# Mutating a nanobody against a HEPN domain protein

The target is a HEPN domain protein from Candidatus Parvarchaeota.

Target sequence, possibly one domain of the protein: MERNEAADALEDARRWFDVSILAGEHGDYNIGLYSLEMSVEIALKGVLTKFGIAYPKVHDIIPLIVKLFDEKNGKLPNEFVENENLIIDTFRELLKRRGPAGYTFNSNIKIADLKGDFNTYSKAAEKIIKLCLKAIEN

Starting nanobody, numbered sequentially along the chain: EVQLVESGGGLVQPGGSLRLSCTASGMDISRRFVGWYRQAPGNQRELAATISRYGITYYADSVKGRFTISRDKNTVYLQMNSLKPEDTAVYYCHLLITEGLSPRERYWGQGTQVTVSS

Backbone model:
Amino acid sequence: MERNEAADALEDARRWFDVSILAGEHGDYNIGLYSLEMSVEIALKGVLTKFGIAYPKVHDIIPLIVKLFDEKNGKLPNEFVENENLIIDTFRELLKRRGPAGYTFNSNIKIADLKGDFNTYSKAAEKIIKLCLKAIEN
Amino acid sequence: EVQLVESGGGLVQPGGSLRLSCTASGMDISRRFVGWYRQAPGNQRELAATISRYGITYYADSVKGRFTISRDKNTVYLQMNSLKPEDTAVYYCHLLITEGLSPRERYWGQGTQVTVSS
């Protein structure tokens, strides 16, 4: 049985979400936030693949997500379209929080101080992944 | 009713090994998040190791390389090697139930004592 590339991406996104749960249970909220970003990024790349939008090997695919909404709006589920701002805003915030090497984090931030963000973005990420799953269904 | 049962604790010399087991009644845990917490006297309960529903494992820094969490069907194990006196604690099996992707419910076993002493 041949696998669907978009479905494989969403399966990988679910695995990254599990990593975020594991990290959060251990209090490693920096790793948790990184894992949430990877989960959402891969899920959105799955949707881009489903709708034929190519993307380079980069983490910041916001321009391509904007292109998806501009060009494929009529083909996307209404629930996905209705959440455009949530999807883009959450992904942008997760990109900012990937870790010190990728974004403008204050080096004095303690891991424990990230718990609130982790809890907030875990909820948003779950919703986005569910929306992405629906967007790639037959 | 979900009940978690730990076994395998005991007294061991430093450098020794123990294997803890966790089984559940009332629920299949073969595809669930299951973890091992430990609590030494005077300390907070800390998470030592977890296995995800996909088999991904995660360890506290204090036990990496010495402890291995694994699962065989409905039994979760913690293999503890190169034991040190600071590993002395009550070890608790912990079941995390998700709804959709996110945590919803948690269950605890009654604990099993591990004592590392010469």
């Amino acid at each position: 049985m041949e696998r669907n590339e978009a479905a494989d991406a969403l399966e990988d996104a679910r695995r990254w979400f599990d990593v975020s749960i594991l990290a959060g249970e251990h209090g490693d909220y920096n790793i948790g936030l990184y894992s949430l970003e990877m989960s959402v990024e891969i899920a959105l790349k799955g949707v881009l693949t489903k709708f034929g939008i190519a993307y380079p090997k980069v983490h910041d695919i916001i321009p391509l997500i904007v292109k998806l909404f501009d060009e494929k709006n009529g083909k996307l589920p209404n629930e996905f379209v209705e959440n455009e701002n949530l999807i883009i805003d959450t992904f942008r915030e997760l990109l900012k929080r990937r870790g010190p090497a990728g974004y403008t984090f204050n080096s004095n931030i303690k891991i424990a101080d990230l718990k609130g963000d982790f809890n907030t973005y875990s909820k948003a990420a779950e919703k986005i992944i569910k929306l992405c799953l629906k967007a790639i269904e037959n | 009713e979900v009940q978690l049962v730990e076994s395998g604790g005991g007294l061991v010399q430093p450098g020794g090994s123990l294997r803890l087991s966790c089984t559940a009644s009332g629920m299949d845990i073969s595809r669930r998040f299951v973890g091992w917490y430990r609590q030494a006297p005077g300390n907070q309960r800390e998470l030592a190791a977890t296995i995800s529903r996909y088999g991904i494992t995660y360890y506290a820094d204090s036990v990496k390389g010495r402890f291995t969490i694994s699962r065989d069907k409905n039994t979760v194990y913690l293999q503890m090697n190169s034991l040190k006196p600071e590993d002395t604690a009550v070890y608790y099996c912990h079941l995390l139930i998700t709804e959709g992707l996110s945590p919803r419910e948690r269950y605890w076993g009654q604990g099993t004592q591990v004592t590392v002493s010469s």

Every structure and every verdict on binding here is a computed prediction, not a measurement.

## Round 1: Arg32 to Gln, Arg53 to Lys, Leu101 to Phe, Ser102 to Leu

Together, these four nanobody mutations are predicted to stabilize the complex, and the variant becomes the incumbent, the design on which new mutations are made. In the CDR3 loop, Phe101 keeps leucine's contacts with target Phe17, Glu126 and Ile129, including a backbone hydrogen bond to Glu126, and also reaches Arg14. Leu102 trades serine's hydrogen bond to Glu126 for packing against target Phe17, Ser122, Lys123 and Glu126.

Lys53 loses arginine's salt bridge to target Asp18, while position 32 has no lasting contact before or after. Elsewhere, binder Ser52 and Tyr54 gain hydrogen bonds to Asp18, and Thr50 loses one to target His26. Burying more nonpolar surface plausibly drives the gain, but no mutation can be credited alone.

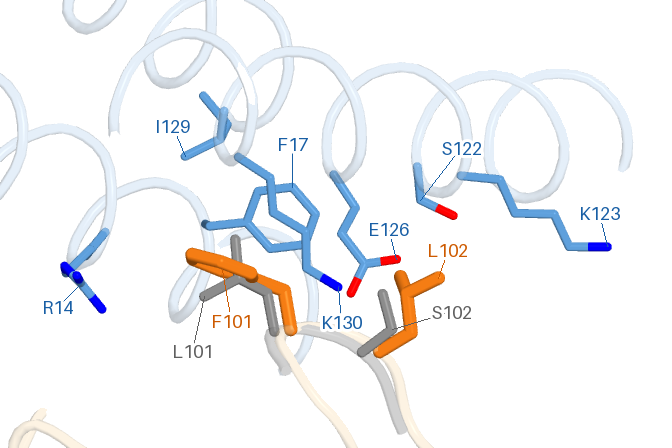
Leu101 to Phe and Ser102 to Leu near target Phe17, Lys123 and Glu126, with old side chains gray, new ones orange and target residues blue. These views use one predicted model apiece and draw its polar contacts as dashes; the text counts only contacts that most of the models share.

## Round 2: Ser52 to Thr

Threonine at this CDR2 position scores above the incumbent and is carried forward. Like serine, it hydrogen-bonds to and packs against target Asp18, although it loses the contact with Leu22. Binder Phe33 also leaves Leu22, while framework Tyr37 gains a hydrogen bond to target His26. The branched side chain may hold the hydroxyl more steadily toward Asp18.

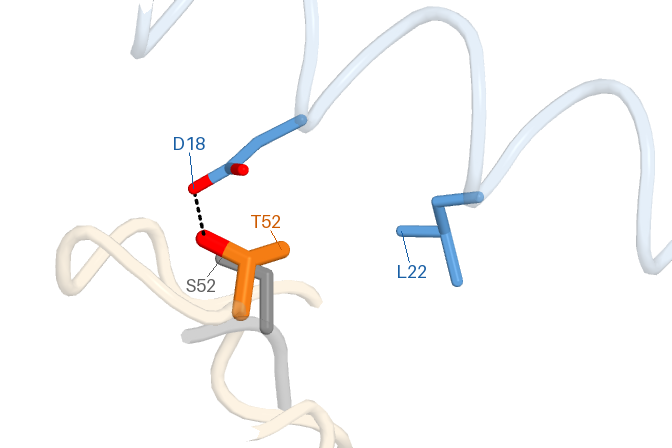
Ser52 to Thr beside target Asp18 and Leu22.

## Round 3: Ile56 to Val

The predicted effect of valine is positive, so it joins the incumbent. Both side chains rest against target Arg15 from CDR2, and the contacts do not reveal why removing one carbon helps.

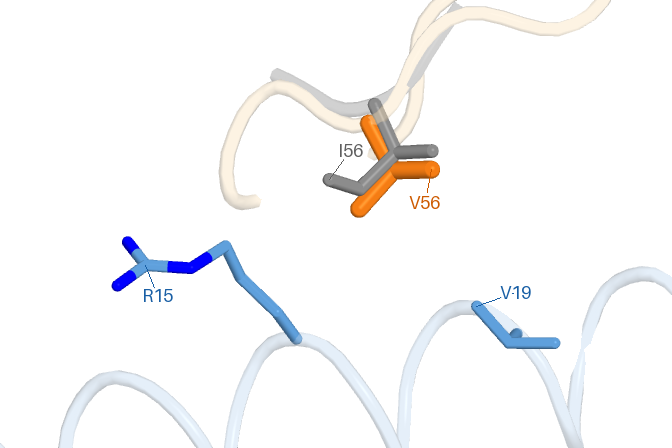
Ile56 to Val beside target Arg15 and Val19.

## Round 4: Tyr58 to Phe

Removing this CDR2 hydroxyl is predicted to be neutral, and Tyr58 stays. Tyrosine only grazes target Leu22, whereas phenylalanine settles against Val19 and Leu22. The ring suits these nonpolar neighbors, but added contact need not mean a better design.

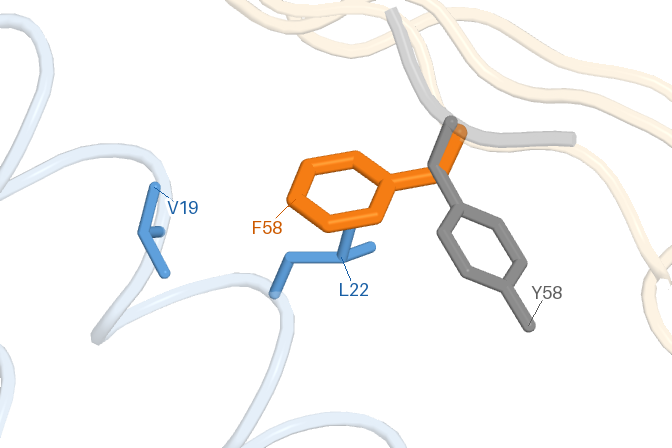
Tyr58 to Phe near target Val19 and Leu22.

## Round 5: Phe33 to Arg, Tyr54 to Thr, Val56 to Ile, Phe101 to Tyr

This combination scores far below the incumbent and is dropped. It cannot be placed reliably on the target, so only the old contacts offer clues. Binder Phe33, in CDR1, lies against target Asp18 and Ile21, and Tyr54 against target Arg14 and Asp18. The variant removes both rings, reverses round 3 and adds a hydroxyl to the well-packed Phe101. Any of these could contribute.

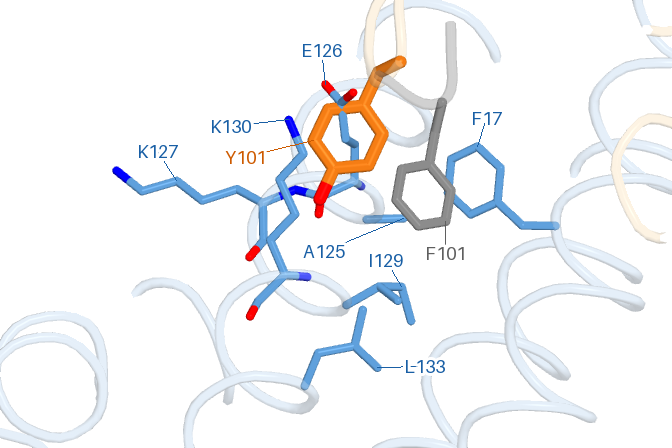
Phe101 to Tyr, overlaid on the incumbent's pose, near target Phe17, Glu126 and Ile129.

## Round 6: Pro103 to Ile

Isoleucine is predicted to be strongly deleterious and is rejected. Pro103 sits against target Ile21, and the mutant has no dependable modeled position. Since isoleucine is also nonpolar, the likelier loss is proline's compact ring, which restricts the backbone and may shape CDR3.

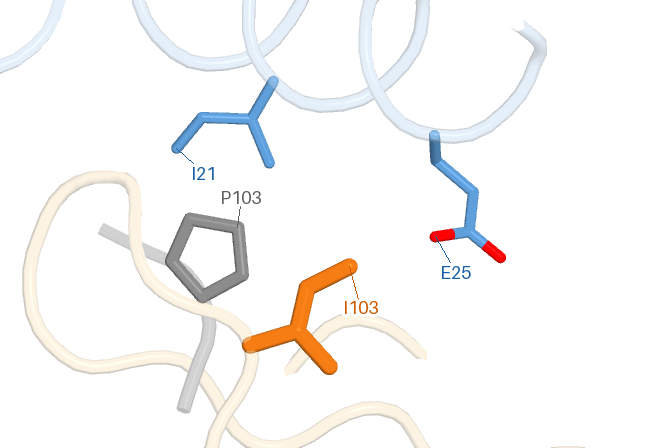
Pro103 to Ile near target Ile21 and Glu25.

## Round 7: Thr50 to Met

Methionine scores about level with the incumbent, which keeps Thr50. Either CDR2 residue packs against target Leu22, suggesting that this spot accepts a longer side chain without rewarding it.

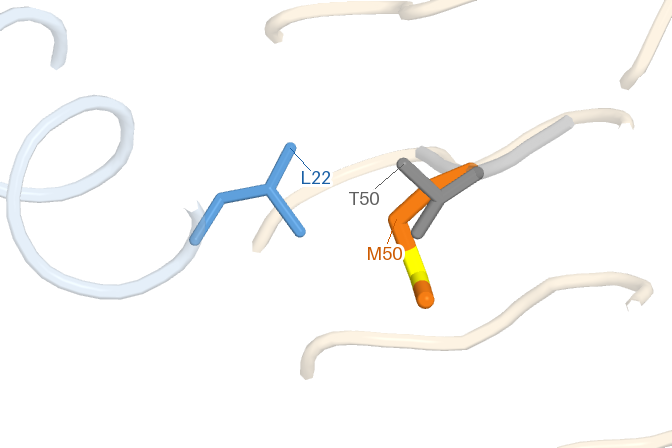
Thr50 to Met beside target Leu22.

## Round 8: Lys53 to Asn

Here the predicted effect is negative, and lysine is retained. Both residues merely brush target Asp18, and binder Tyr37 even gains packing against target His26, so direct contacts do not explain the decline. A positive charge near Asp18 may help at a distance.

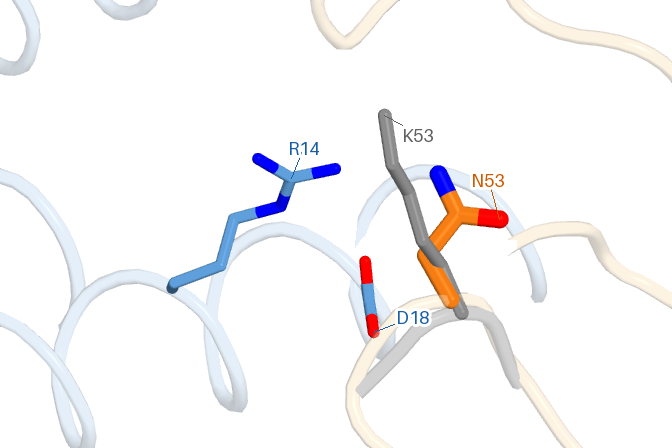
Lys53 to Asn near target Arg14 and Asp18.

## Round 9: Tyr54 to Arg, Val56 to Ala, Glu99 to Met, Pro103 to Tyr

These mutations are predicted to destabilize the complex severely, and none is kept. No trustworthy arrangement emerges. Arg54 would bring positive charge near target Arg14, Ala56 offers target Arg15 less surface, and Met99 replaces a marginal contact with target Glu126. Losing Pro103 is a suspect after round 6, though its share cannot be separated.

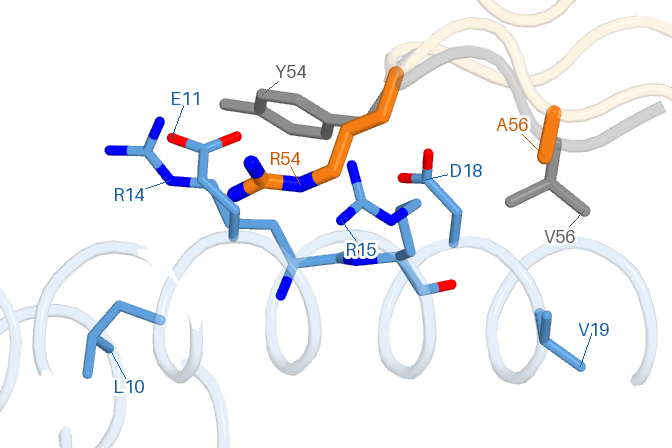
Tyr54 to Arg and Val56 to Ala, overlaid on the incumbent's pose, near target Arg14, Arg15 and Asp18.

## Round 10: Phe101 to Asn

With asparagine, the design scores far below the incumbent, so Phe101 remains. In the incumbent, that residue spans target Arg14, Phe17, Glu126, Ile129 and Lys130, a patch where even the charged residues offer nonpolar carbon stems. A small polar amide probably cannot cover this surface, and the mutant finds no convincing fit.

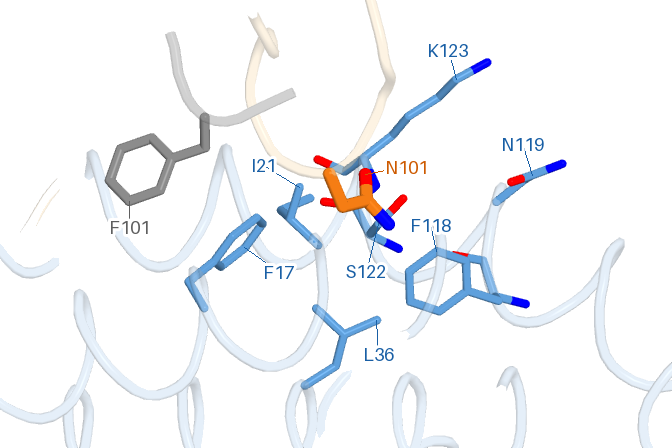
Phe101 to Asn, overlaid on the incumbent's pose, near target Phe17, Ile21 and Ser122.

## Round 11: Glu99 to Pro

Proline here is predicted to be deleterious and is not adopted. Position 99 only skims target Glu126 in either form, and new packing between binder Tyr37 and target His26 does not account for a loss. Proline may constrain this part of CDR3 unfavorably.

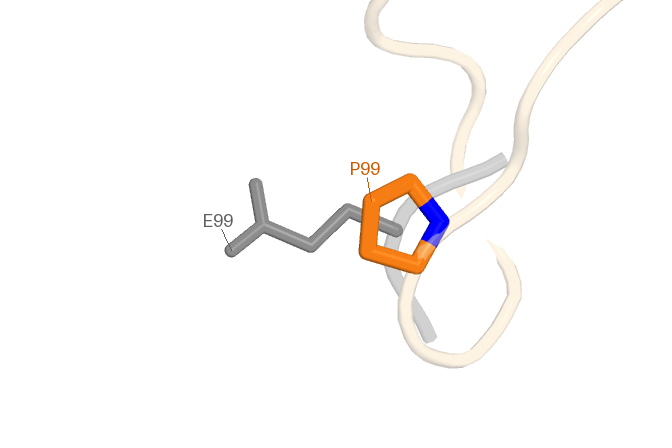
Glu99 to Pro, with no target residue close enough to draw.

## Round 12: Tyr54 to Leu, Gly100 to Asp, Phe101 to Thr, Leu102 to Pro

The predicted effect of this set is strongly negative, and the incumbent stands. The new contacts are too uncertain to read. Binder Phe101 and Leu102 normally cover the patch around target Phe17 and Glu126, which threonine and proline probably fill poorly. Asp100 could also repel Glu126, and Leu54 removes the ring beside target Arg14.

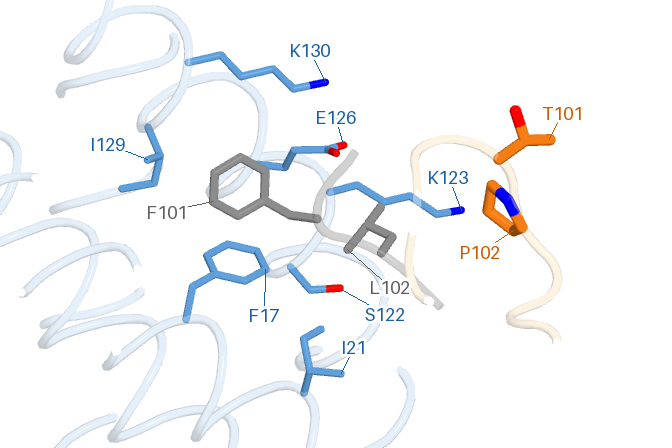
Phe101 to Thr and Leu102 to Pro, overlaid on the incumbent's pose, near target Phe17, Lys123 and Glu126.

## Round 13: Leu96 to Asn

Asparagine at the base of CDR3 is predicted to destabilize the complex greatly and is discarded. Leu96 leans on target Glu25, whereas the mutant cannot be positioned with confidence. The two side chains are similar in size, which suggests that nonpolar character matters here.

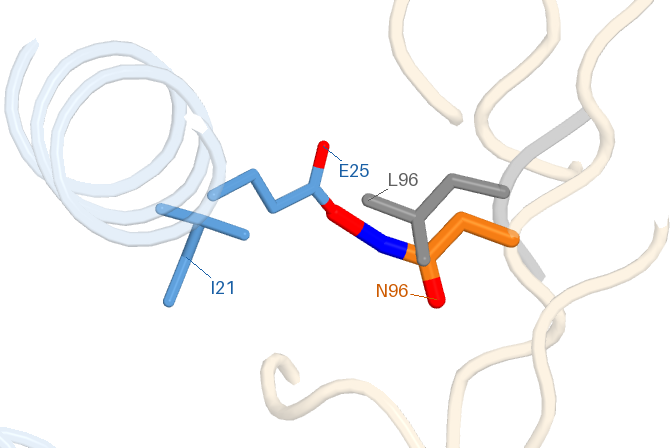
Leu96 to Asn near target Ile21 and Glu25.

## Round 14: Phe33 to Ile, Tyr54 to Leu, Gly55 to Arg, Leu96 to Phe

Scoring far below the incumbent, this variant is set aside. It yields no reliable complex. The binder loses two rings that flank target Asp18, gains a long cation where glycine just reaches that residue, and enlarges the side chain facing target Glu25. Shape may matter as well as hydrophobicity, but the four effects are entangled.

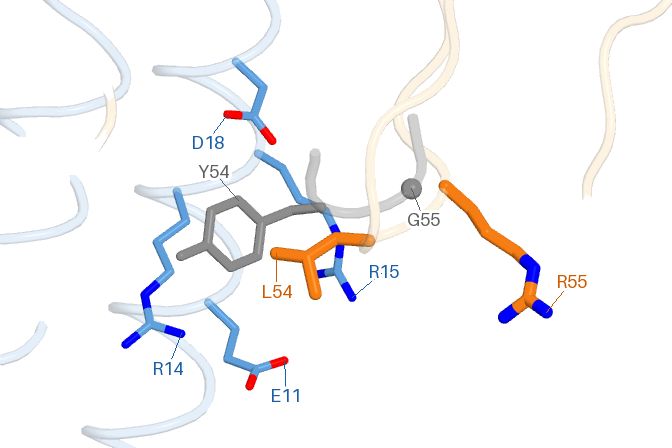
Tyr54 to Leu and Gly55 to Arg near target Arg14, Arg15 and Asp18.

## Round 15: Tyr54 to Lys, Val56 to Leu, Tyr58 to Ile, Pro103 to Val

This group is predicted to be highly deleterious and is not carried forward. Its placement on the target is unresolved. Lys54 might repel target Arg14, Leu56 might crowd target Arg15, and Val103 removes the proline beside target Ile21. Binder Tyr58 has little contact to lose, although its mutation cannot be cleared of blame.

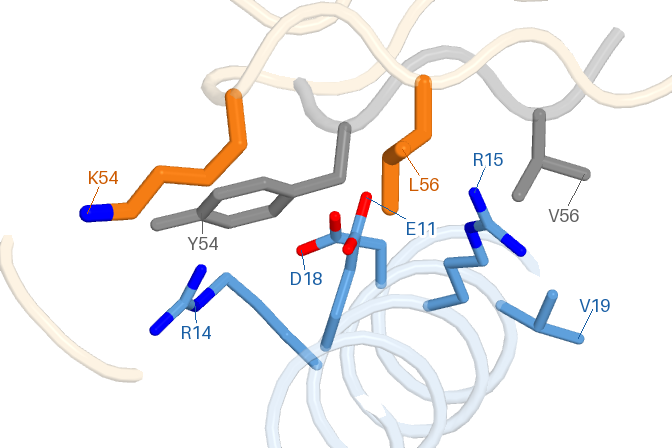
Tyr54 to Lys and Val56 to Leu near target Arg14, Arg15 and Val19.

## Round 16: Thr52 to Leu, Gly55 to Tyr, Leu96 to Ile, Pro103 to Gly

These four have a large negative predicted effect, leaving the incumbent unchanged. The modeled nanobody moves to another site, with Leu52 against target Pro56 and Pro63, and Ile96 against target Pro63 and Val66. Binder Tyr55 and Gly103 make no persistent contact. Losing the threonine hydroxyl and the proline's rigidity may undermine the original fit.

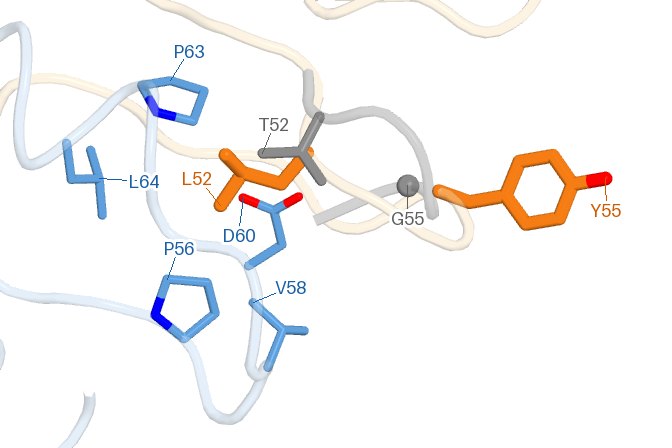
Thr52 to Leu and Gly55 to Tyr, with the old binder overlaid on the new pose, near target Pro56, Asp60 and Pro63.

## Round 17: Arg106 to His

Histidine scores far below arginine, which stays. Arg106 in CDR3 forms a salt bridge with target Glu25, while the mutant has no well-defined docking position. Shorter and mostly uncharged at neutral pH, histidine probably cannot replace that ion pair.

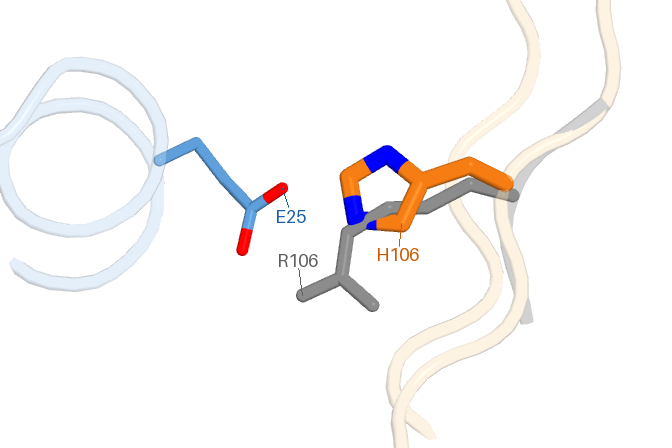
Arg106 to His, overlaid on the incumbent's pose, near target Glu25.

## Round 18: Tyr54 to Pro

This CDR2 mutation is predicted to destabilize the complex sharply and is rejected. Tyr54 packs against target Arg14 and Asp18 and hydrogen-bonds to Asp18 through its backbone. Proline, lacking both the aromatic ring and a backbone NH, hardly reaches Asp18.

The disruption appears to spread. Binder Thr52 loses its hydrogen bond to Asp18, Val56 leaves target Arg15, and Phe101 leaves target Lys130. New packing of Tyr58 against target Val19 does not compensate.

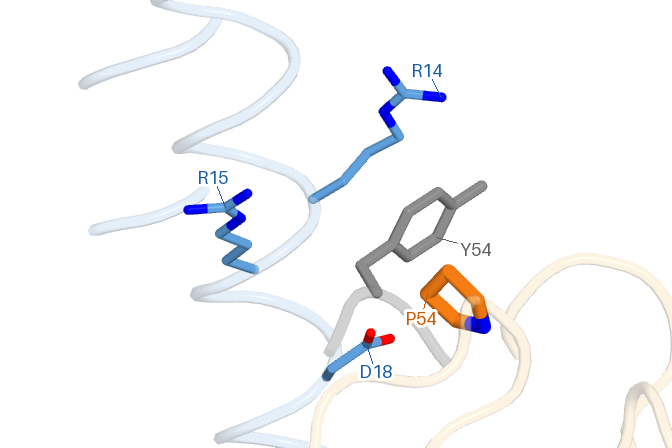
Tyr54 to Pro near target Arg14, Arg15 and Asp18.

## The resulting design

The best design is the incumbent from round 3, which scores far above the start and has a confidently predicted interface. It carries Arg32 to Gln, Ser52 to Thr, Arg53 to Lys, Ile56 to Val, Leu101 to Phe and Ser102 to Leu.

Final sequence: EVQLVESGGGLVQPGGSLRLSCTASGMDISRQFVGWYRQAPGNQRELAATITKYGVTYYADSVKGRFTISRDKNTVYLQMNSLKPEDTAVYYCHLLITEGFLPRERYWGQGTQVTVSS

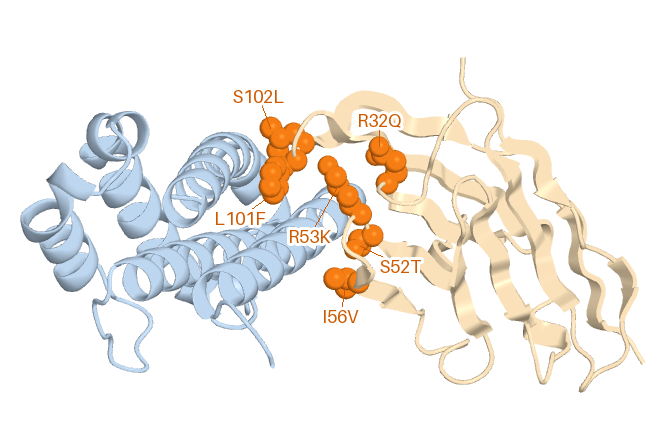
The final complex, with the target pale blue, the binder pale orange and side chains that differ from the start as orange spheres.

## What this target wants from a binder

In CDR3, the predictions favor large nonpolar side chains, Phe101 and Leu102, over the patch around target Phe17 and Glu126, although Leu102 is never tested alone. They also favor proline at 103 against target Ile21, and leucine at 96 and arginine at 106 against target Glu25.

Around target Asp18, the preferred binder has threonine at 52, a backbone able to donate a hydrogen bond at 54, and probably a positive charge at 53. Aromatic rings at 33 and 54 supply packing, though their support comes mostly from combined mutations. Valine is favored over isoleucine at 56, while methionine at 50 and phenylalanine at 58 make little difference.

The predictions argue against small polar residues at 96 or 101, introducing proline at 54 or 99, replacing Pro103, and giving up the salt bridge from Arg106.